Designing a minibinder against a ClbS/DfsB family four-helix bundle protein

The surface the binder covers is a stretch of helices and an adjoining loop, with exposed leucines and a tryptophan set among polar and charged side chains. It belongs to a ClbS/DfsB family four-helix bundle protein from Chloroflexota, and our sequence may be just one domain of it. The binder is a 93-residue helical miniprotein that meets this surface mainly with its first two helices.

Target sequence: MNTRELLKQRLATLDALTRGGSLRRGSSQSDDVAAQLTSQWNAEKRLIKRVLSEPADPTETLSHWRERTENFRDKFPEREGWTDQQGNDWNAALVLQAIDNLFEHIENWSSEVETFDDE

Starting binder: SPPTRSERFDRYLEDLIILLEKFKETGLKIYAKEAQIVLEAIENIVKGEEKFKDLLERLKKLVAEAVKKPSKEVIEEVRKVLEEMKEKMEKED

A model of the two together, with the target as the first chain:
Amino acid sequence: MNTRELLKQRLATLDALTRGGSLRRGSSQSDDVAAQLTSQWNAEKRLIKRVLSEPADPTETLSHWRERTENFRDKFPEREGWTDQQGNDWNAALVLQAIDNLFEHIENWSSEVETFDDE
Amino acid sequence: SPPTRSERFDRYLEDLIILLEKFKETGLKIYAKEAQIVLEAIENIVKGEEKFKDLLERLKKLVAEAVKKPSKEVIEEVRKVLEEMKEKMEKED
Repeated sequence: MNTRELLKQRLATLDALTRGGSLRRGSSQSDDVAAQLTSQWNAEKRLIKRVLSEPADPTETLSHWRERTENFRDKFPEREGWTDQQGNDWNAALVLQAIDNLFEHIENWSSEVETFDDE
Repeated sequence: SPPTRSERFDRYLEDLIILLEKFKETGLKIYAKEAQIVLEAIENIVKGEEKFKDLLERLKKLVAEAVKKPSKEVIEEVRKVLEEMKEKMEKED
């Protein structure tokens, strides 16, 4: 499975996890965990879509996103994120976490992670 | 109207099973990590309620086993515990 197919597989899983809308809670503890997880998943979905839309190698695209996001945080440490020209809001911490998740995903697959055959 | 507790629980039930099955299929640690986060959300829903204490303890042990070495059998046991918790919850809702 090449890197693009890996990202498409992750995107499909994220779609399943976010389908049916966000979970709503009456408890602040429960709402905090759900809100954070949903935000992380939605940010990762958006990032994957952007990476897949680029003709460049996905790993190279992710590295450029990491560098630009880190530079943004260095230059504007008081800001949480930015709005792109299409009006999408990007949270810098969520983007960096999403990139870390995706690199871990790619690296574990590339190292031929042992499959679990206990059924 | 906002979802009931049992509706929120049912969503987390579905999420946990999706993540454990993806961990079994792929071996990718991100799915095990996310499963543990969803387990925390489930704990928070039933936190402090005596009637869920034994089921929650069993669930935590099974998930700990599944994230170390997932199997079809362990994931099915997780599902059964979650369904029993859901049934208790629906009798109150």

Every structure and every effect on binding described here comes from computation, not experiment. Each mutant is built on the best design so far and compared with it, and all edits are in the binder.

Mutant 1. The predicted effect of Asp15Arg, Phe23Tyr and Lys24Tyr is that binding gets stronger. In the binder's first helix, Asp15 only rests against the target's Leu17. Arginine keeps that contact, hydrogen-bonds to the target's Leu17 backbone and Thr38, and lies against its Trp41, as suits a long side chain with a flat, hydrogen-donating tip. Binder positions 23 and 24 touch the target's Phe116 as before, the latter only faintly. The binder's Ile30 and Tyr31 also gain hydrogen bonds, to the target's Glu104 and Arg10 respectively. Arg15 is the plausible source of the gain, though it is not tested alone. All three edits are carried forward.

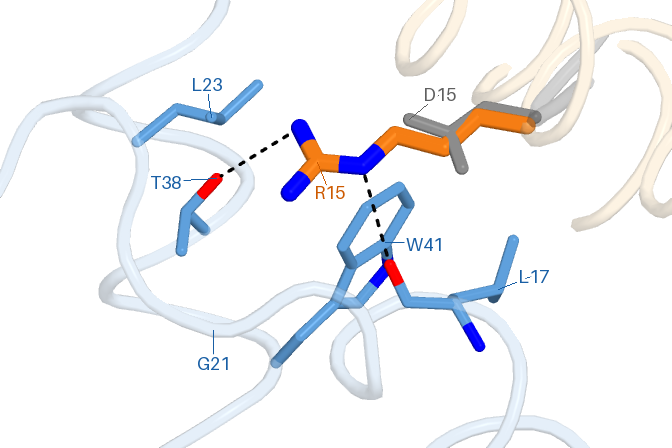
Asp15Arg with the target's Leu17, Gly21, Leu23, Thr38 and Trp41; the old side chain is gray, the new one orange and the target's residues blue. Here and below, any dashes link polar atoms that lie close in one sampled model; some don't hold up in repeat predictions, and the text doesn't count them.

Mutant 2. The variant with Lys22Gln and Phe52Tyr is predicted to bind less tightly than the best design so far. Glutamine keeps the lysine's contact with the target's Thr13 and adds a hydrogen bond to it, while position 52, in the third helix, has no lasting contact either way. However, the binder's Ile30 loses the target's Glu104, and its Tyr31 loses a hydrogen bond to the target's His105. Those losses may outweigh the new bond, and neither edit is kept.

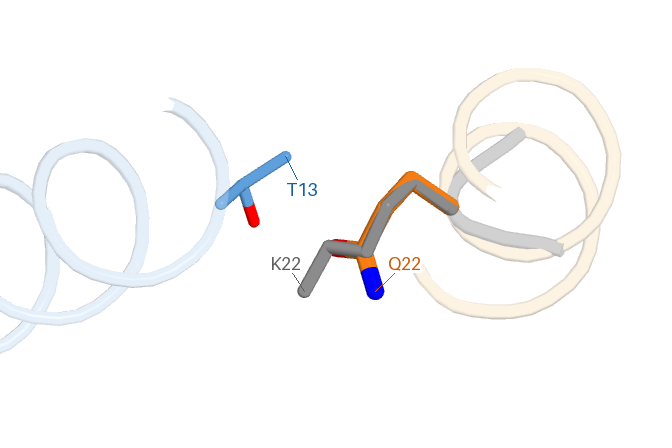
Lys22Gln beside the target's Thr13.

Mutant 3. From the model, Arg8Glu, Leu19Phe and Lys29Glu likely diminish binding severely. No reliable complex emerges, so we have only the old contacts to go on. The binder's Arg8 hydrogen-bonds to the target's Ser30, its Leu19 sits against the target's Leu17 and Trp41, and its Lys29 forms a salt bridge with the target's Glu119. Either charge reversal or the bulkier ring could be responsible, and all are dropped.

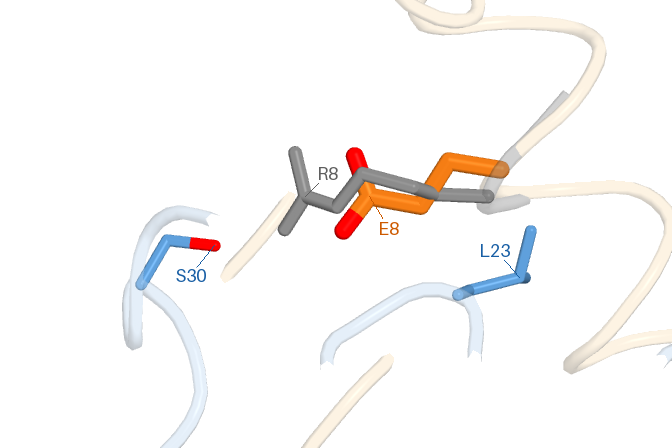
Arg8Glu laid onto the earlier design's pose, with the target's Leu23 and Ser30.

Mutant 4. When Tyr12Phe and Tyr31Met are modelled, the complex is greatly destabilized. Phe12 still touches the target's Ala34 and also reaches its Leu23, so the visible damage is in the second helix. There the binder's Tyr31 hydrogen-bonds to the target's Arg10 and His105 and packs against both, as well as Thr13. Methionine, with neither ring nor hydroxyl, retains only the packing on His105. That seems the likelier cause, and the pair is discarded.

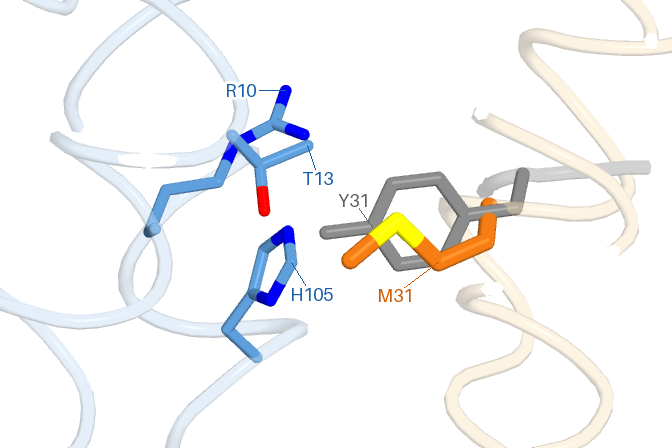
Tyr31Met with the target's Arg10, Thr13 and His105.

Mutant 5. With Gly27Tyr and Tyr31Gln, predicted binding weakens sharply. Gly27, in the loop between the binder's first two helices, grazes the target's Phe116, and tyrosine finds no stable partner there. Gln31 only brushes the target's Arg10 and Thr13, and the hydrogen bonds are gone. A polar tip apparently cannot replace tyrosine's reach and flat ring, although losing a loop glycine may also strain the backbone. Neither edit stays.

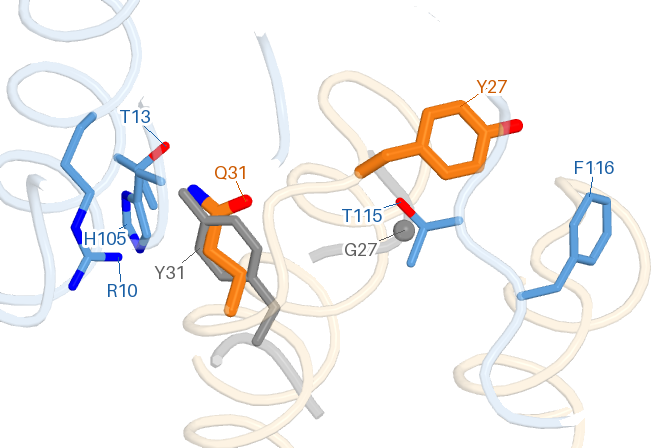
Tyr31Gln and Gly27Tyr with the target's Arg10, Thr13, His105, Thr115 and Phe116.

Mutant 6. The predicted effect of Leu28Lys and Ile30Val is much weaker binding. The binder's Leu28, in that same loop, lies against the target's His105 and Asn108, and its Ile30 against the target's Asn101, Glu104 and His105. After the edits the binder adopts a different pose, with Lys28 out of steady contact and Val30 on the target's Leu17. Charging one nonpolar side chain and shortening the other probably loosens this end of the interface. Both are rejected.

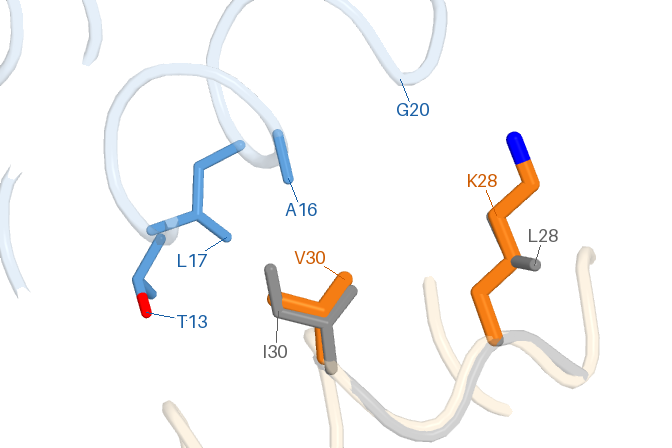
Ile30Val and Leu28Lys, with the old binder laid onto the new pose, near the target's Thr13, Ala16, Leu17 and Gly20.

Mutant 7. The variant with Arg15Asp, Lys22Gln and Glu34Asp is expected to bind far less tightly. The pose shifts, and although Asp15 finds a salt bridge with the target's Arg24, it gives up the arginine's hydrogen bonds and its contact with the target's Trp41. The shorter Asp34 keeps a salt bridge to the target's Arg10 but loses both packing and a hydrogen bond to Trp41. Gln22 hardly reaches the target's Thr13. Withdrawing from the tryptophan at both 15 and 34 is a reasonable explanation, and the edits are dropped.

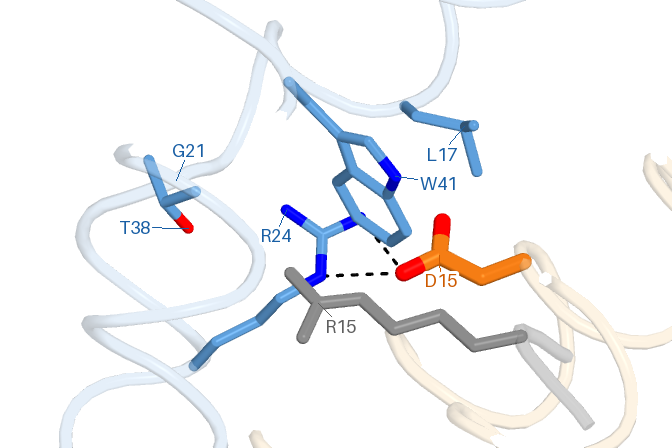
Arg15Asp with the target's Leu17, Gly21, Arg24, Thr38 and Trp41.

Mutant 8. According to the model, Leu28His and Asn44Val likely diminish binding. Histidine hydrogen-bonds to the target's His105 and touches its Trp109, but lacks the leucine's contact with Asn108. Position 44, in the second helix, trades a faint touch on the target's Val33 for packing on its Ser30. Meanwhile the binder's Ile30 loses the target's Glu104, and its Tyr31 loses the hydrogen bond to the target's Arg10. The new bond may come at its neighbors' expense. Neither edit is kept.

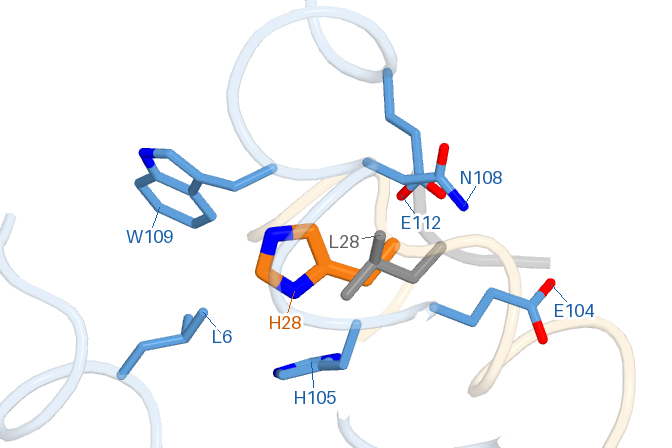
Leu28His with the target's Leu6, Glu104, His105, Asn108, Trp109 and Glu112.

Mutant 9. When Arg11Glu, Tyr12Lys and Tyr31Ile are modelled, the complex is severely destabilized. The binder has no dependable placement. The edits remove Arg11, which hydrogen-bonds to the target's Gly20 backbone and lies on its Leu23, the ring that touches the target's Ala34, and the tyrosine that engages its Arg10 and His105. With both binder helices altered we cannot apportion the blame, and nothing is carried forward.

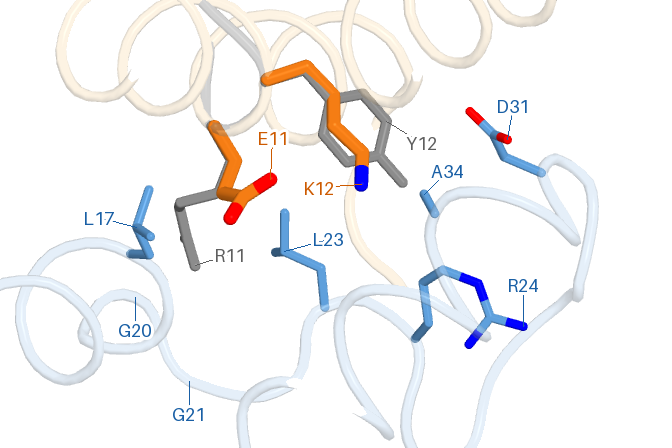
Arg11Glu and Tyr12Lys laid onto the earlier design's pose, with the target's Leu17, Gly20, Gly21, Leu23, Arg24, Asp31 and Ala34.

Mutant 10. With Lys22Gln and Glu40Gly, predicted binding improves. Gln22 packs against the target's Thr13 as the lysine does. Glu40, in the second helix, rests on the target's Val33, whereas glycine only skims its Ser30. The binder's Arg8 and Arg15 gain hydrogen bonds to the target's backbone at Leu23 and Gly21 respectively, though its Ile30 loses the target's Glu104 and its Glu34 loses the salt bridge to the target's Arg10. Removing a side chain may let the binder settle against the target's loop. Since Lys22Gln also appears in mutants 2 and 7, its effect seems to depend on the accompanying edits. Both edits are carried forward.

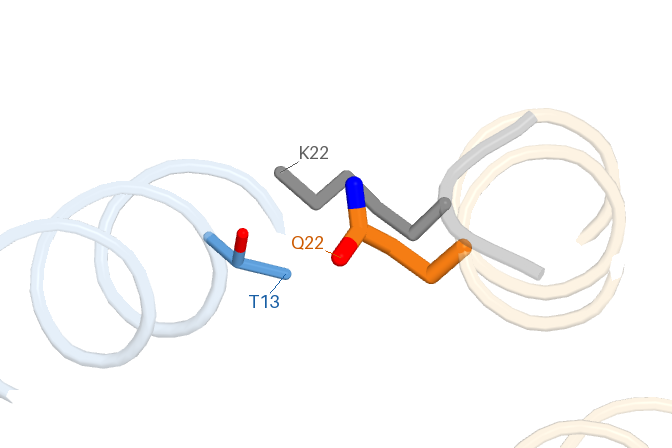
Lys22Gln next to the target's Thr13.

Mutant 11. The expected effect of Tyr24Ile and Ile30Leu is stronger binding. Position 24 makes no lasting contact before or after. Leu30 stays on the target's His105 but lacks the isoleucine's contact with Asn101, so the contacts do not explain the gain. Leucine generally suits a helix better than isoleucine, which might help. Both edits join the best design so far.

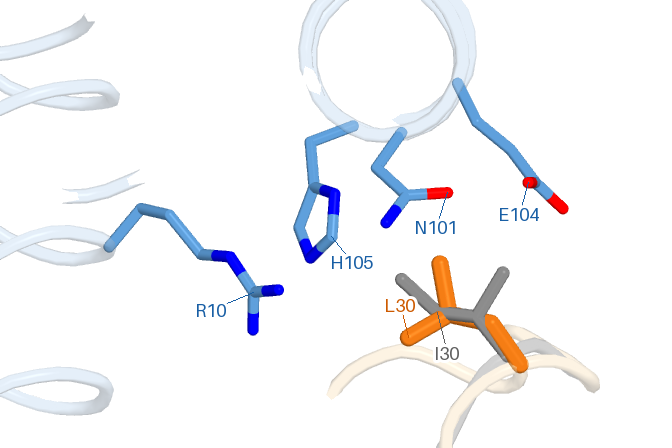
Ile30Leu with the target's Arg10, Asn101, Glu104 and His105.

Mutant 12. The variant with Tyr12Trp and Ile37Arg is predicted to bind far less tightly. The binder's Ile37 sits on a nonpolar patch formed by the target's Val33, Ala34 and Leu37, and its Tyr12 on the target's Leu23. The mutant docks differently, with Trp12 on the target's Asn101 and Arg37 on its His105, close to the like charge of its Arg10. A charge is probably unwelcome on that patch, and the larger ring may add crowding. Both are discarded.

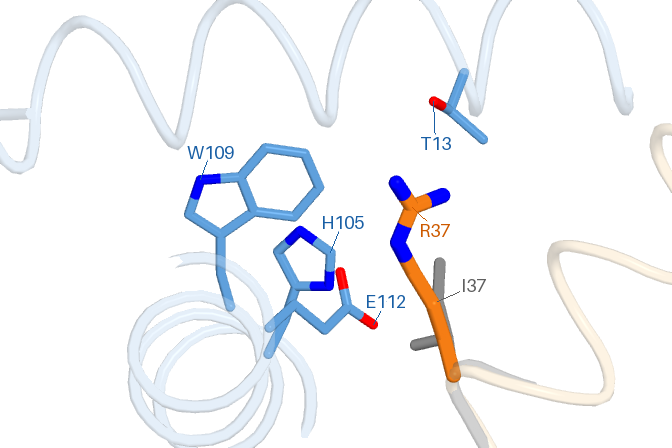
Ile37Arg, with the old binder laid onto the new pose, near the target's Thr13, His105, Trp109 and Glu112.

Mutant 13. From the model, Arg8Glu, Tyr12Arg and Glu34Tyr likely diminish binding greatly. Glu8 pairs with the target's Arg25 but forfeits the arginine's salt bridge to Asp31 and hydrogen bond to the Leu23 backbone. Arg12 takes over that backbone bond and keeps the tyrosine's packing on Leu23. Tyr34 stays against the target's Leu37 and Trp41, but hydrogen-bonds to its Asn101 instead of the tryptophan. With so much replaced by new contacts, the size of the drop is hard to explain. None of the edits stays.

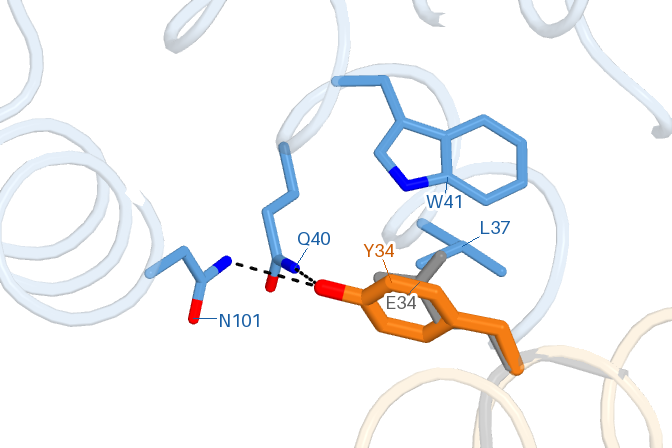
Glu34Tyr with the target's Leu37, Gln40, Trp41 and Asn101.

Mutant 14. When Pro2Ile and Leu19Arg are modelled, the complex is severely destabilized. No credible pose remains. Pro2, in the binder's N-terminal tail, touches the target's Arg25, while Leu19 lies against the target's Leu17 and Trp41. I suspect a long, charged side chain fits poorly in that nonpolar spot, though the proline edit may contribute. Both are dropped.

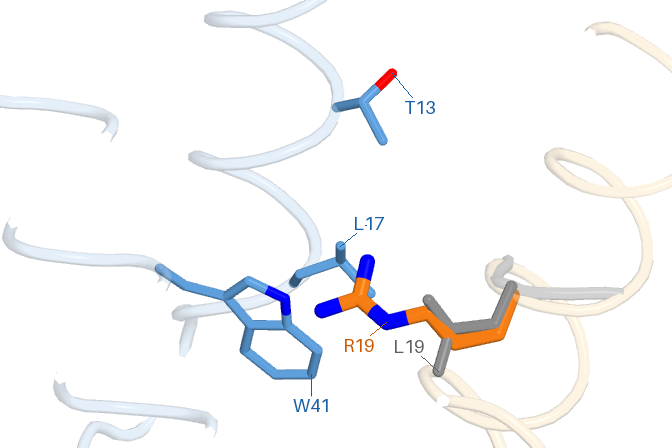
Leu19Arg laid onto the earlier design's pose, with the target's Thr13, Leu17 and Trp41.

Mutant 15. With Leu19Phe and Asn44Asp, predicted binding weakens drastically. Again the complex cannot be placed reliably. The binder's Asn44 by now hydrogen-bonds to the target's Ser28 and Asp31, and aspartate would set one acid against another. Phenylalanine keeps position 19 nonpolar, so any trouble there would presumably be size or shape against the target's Leu17 and Trp41. Neither edit is kept.

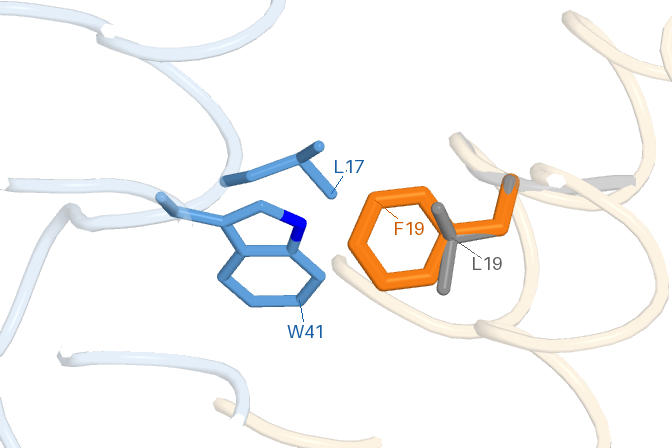
Leu19Phe laid onto the earlier design's pose, with the target's Leu17 and Trp41.

Mutant 16. The computed effect of Arg11Asp and Ile37Phe is much weaker binding. The binder's Arg11 lies against the target's Arg19 and Leu23, despite the like charge of the former. Aspartate instead touches the target's Gly20 and hydrogen-bonds to its Ser22. Phe37 keeps the target's Val33 and Leu37 but loses Ala34. The pose shifts, and the binder's Arg8 and Arg15 lose backbone hydrogen bonds to the target's loop, which may cost more than relieving the repulsion gains. Both edits are rejected.

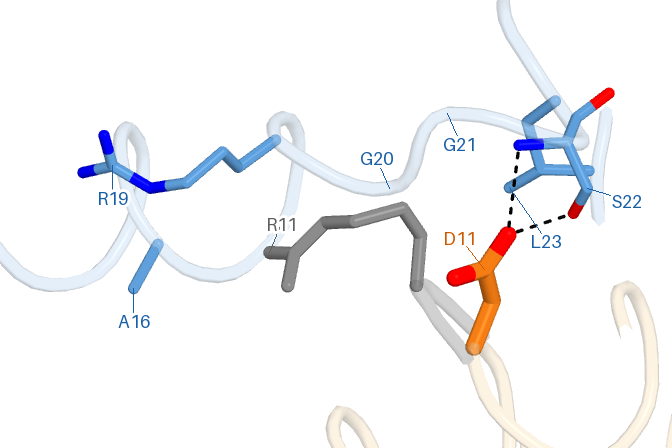
Arg11Asp with the target's Ala16, Arg19, Gly20, Gly21, Ser22 and Leu23.

The best design overall is mutant 11, which differs from the start by Asp15Arg, Lys22Gln, Phe23Tyr, Lys24Ile, Ile30Leu and Glu40Gly. It is predicted to bind far better than the starting binder, and its interface is modelled with confidence.

Final binder: SPPTRSERFDRYLERLIILLEQYIETGLKLYAKEAQIVLGAIENIVKGEEKFKDLLERLKKLVAEAVKKPSKEVIEEVRKVLEEMKEKMEKED

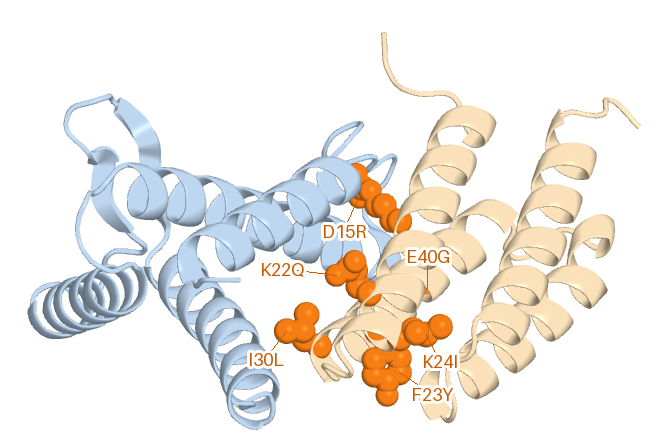
The whole final complex, with the target pale blue, the binder pale orange and the side chains that differ from the start as orange spheres.

What the predictions favor, allowing that no edit is tested alone, is a binder gathered around the target's Leu17 and Trp41. That means arginine at binder position 15, reaching the target's Thr38 and loop backbone, leucine at 19, and glutamate at 34, long enough to hydrogen-bond to the tryptophan. Along the target's loop, they favor arginines at binder positions 8 and 11 and tyrosine at 12. Around the target's His105, they favor leucines at 28 and 30 and tyrosine at 31, whose hydroxyl also reaches the target's Arg10. Isoleucine at binder position 37 suits the target's Val33, Ala34 and Leu37, with glycine at 40 and asparagine at 44 nearby.

The changes to avoid, on these predictions, are acids at binder positions 8, 11, 15 and 44, charges or aromatic rings at 19 and 37, polar replacements at 28, and loss of either tyrosine at 12 or 31. A new hydrogen bond or salt bridge is a poor guide on its own, since several mutants gain one while disturbing their neighbors and are predicted to bind worse.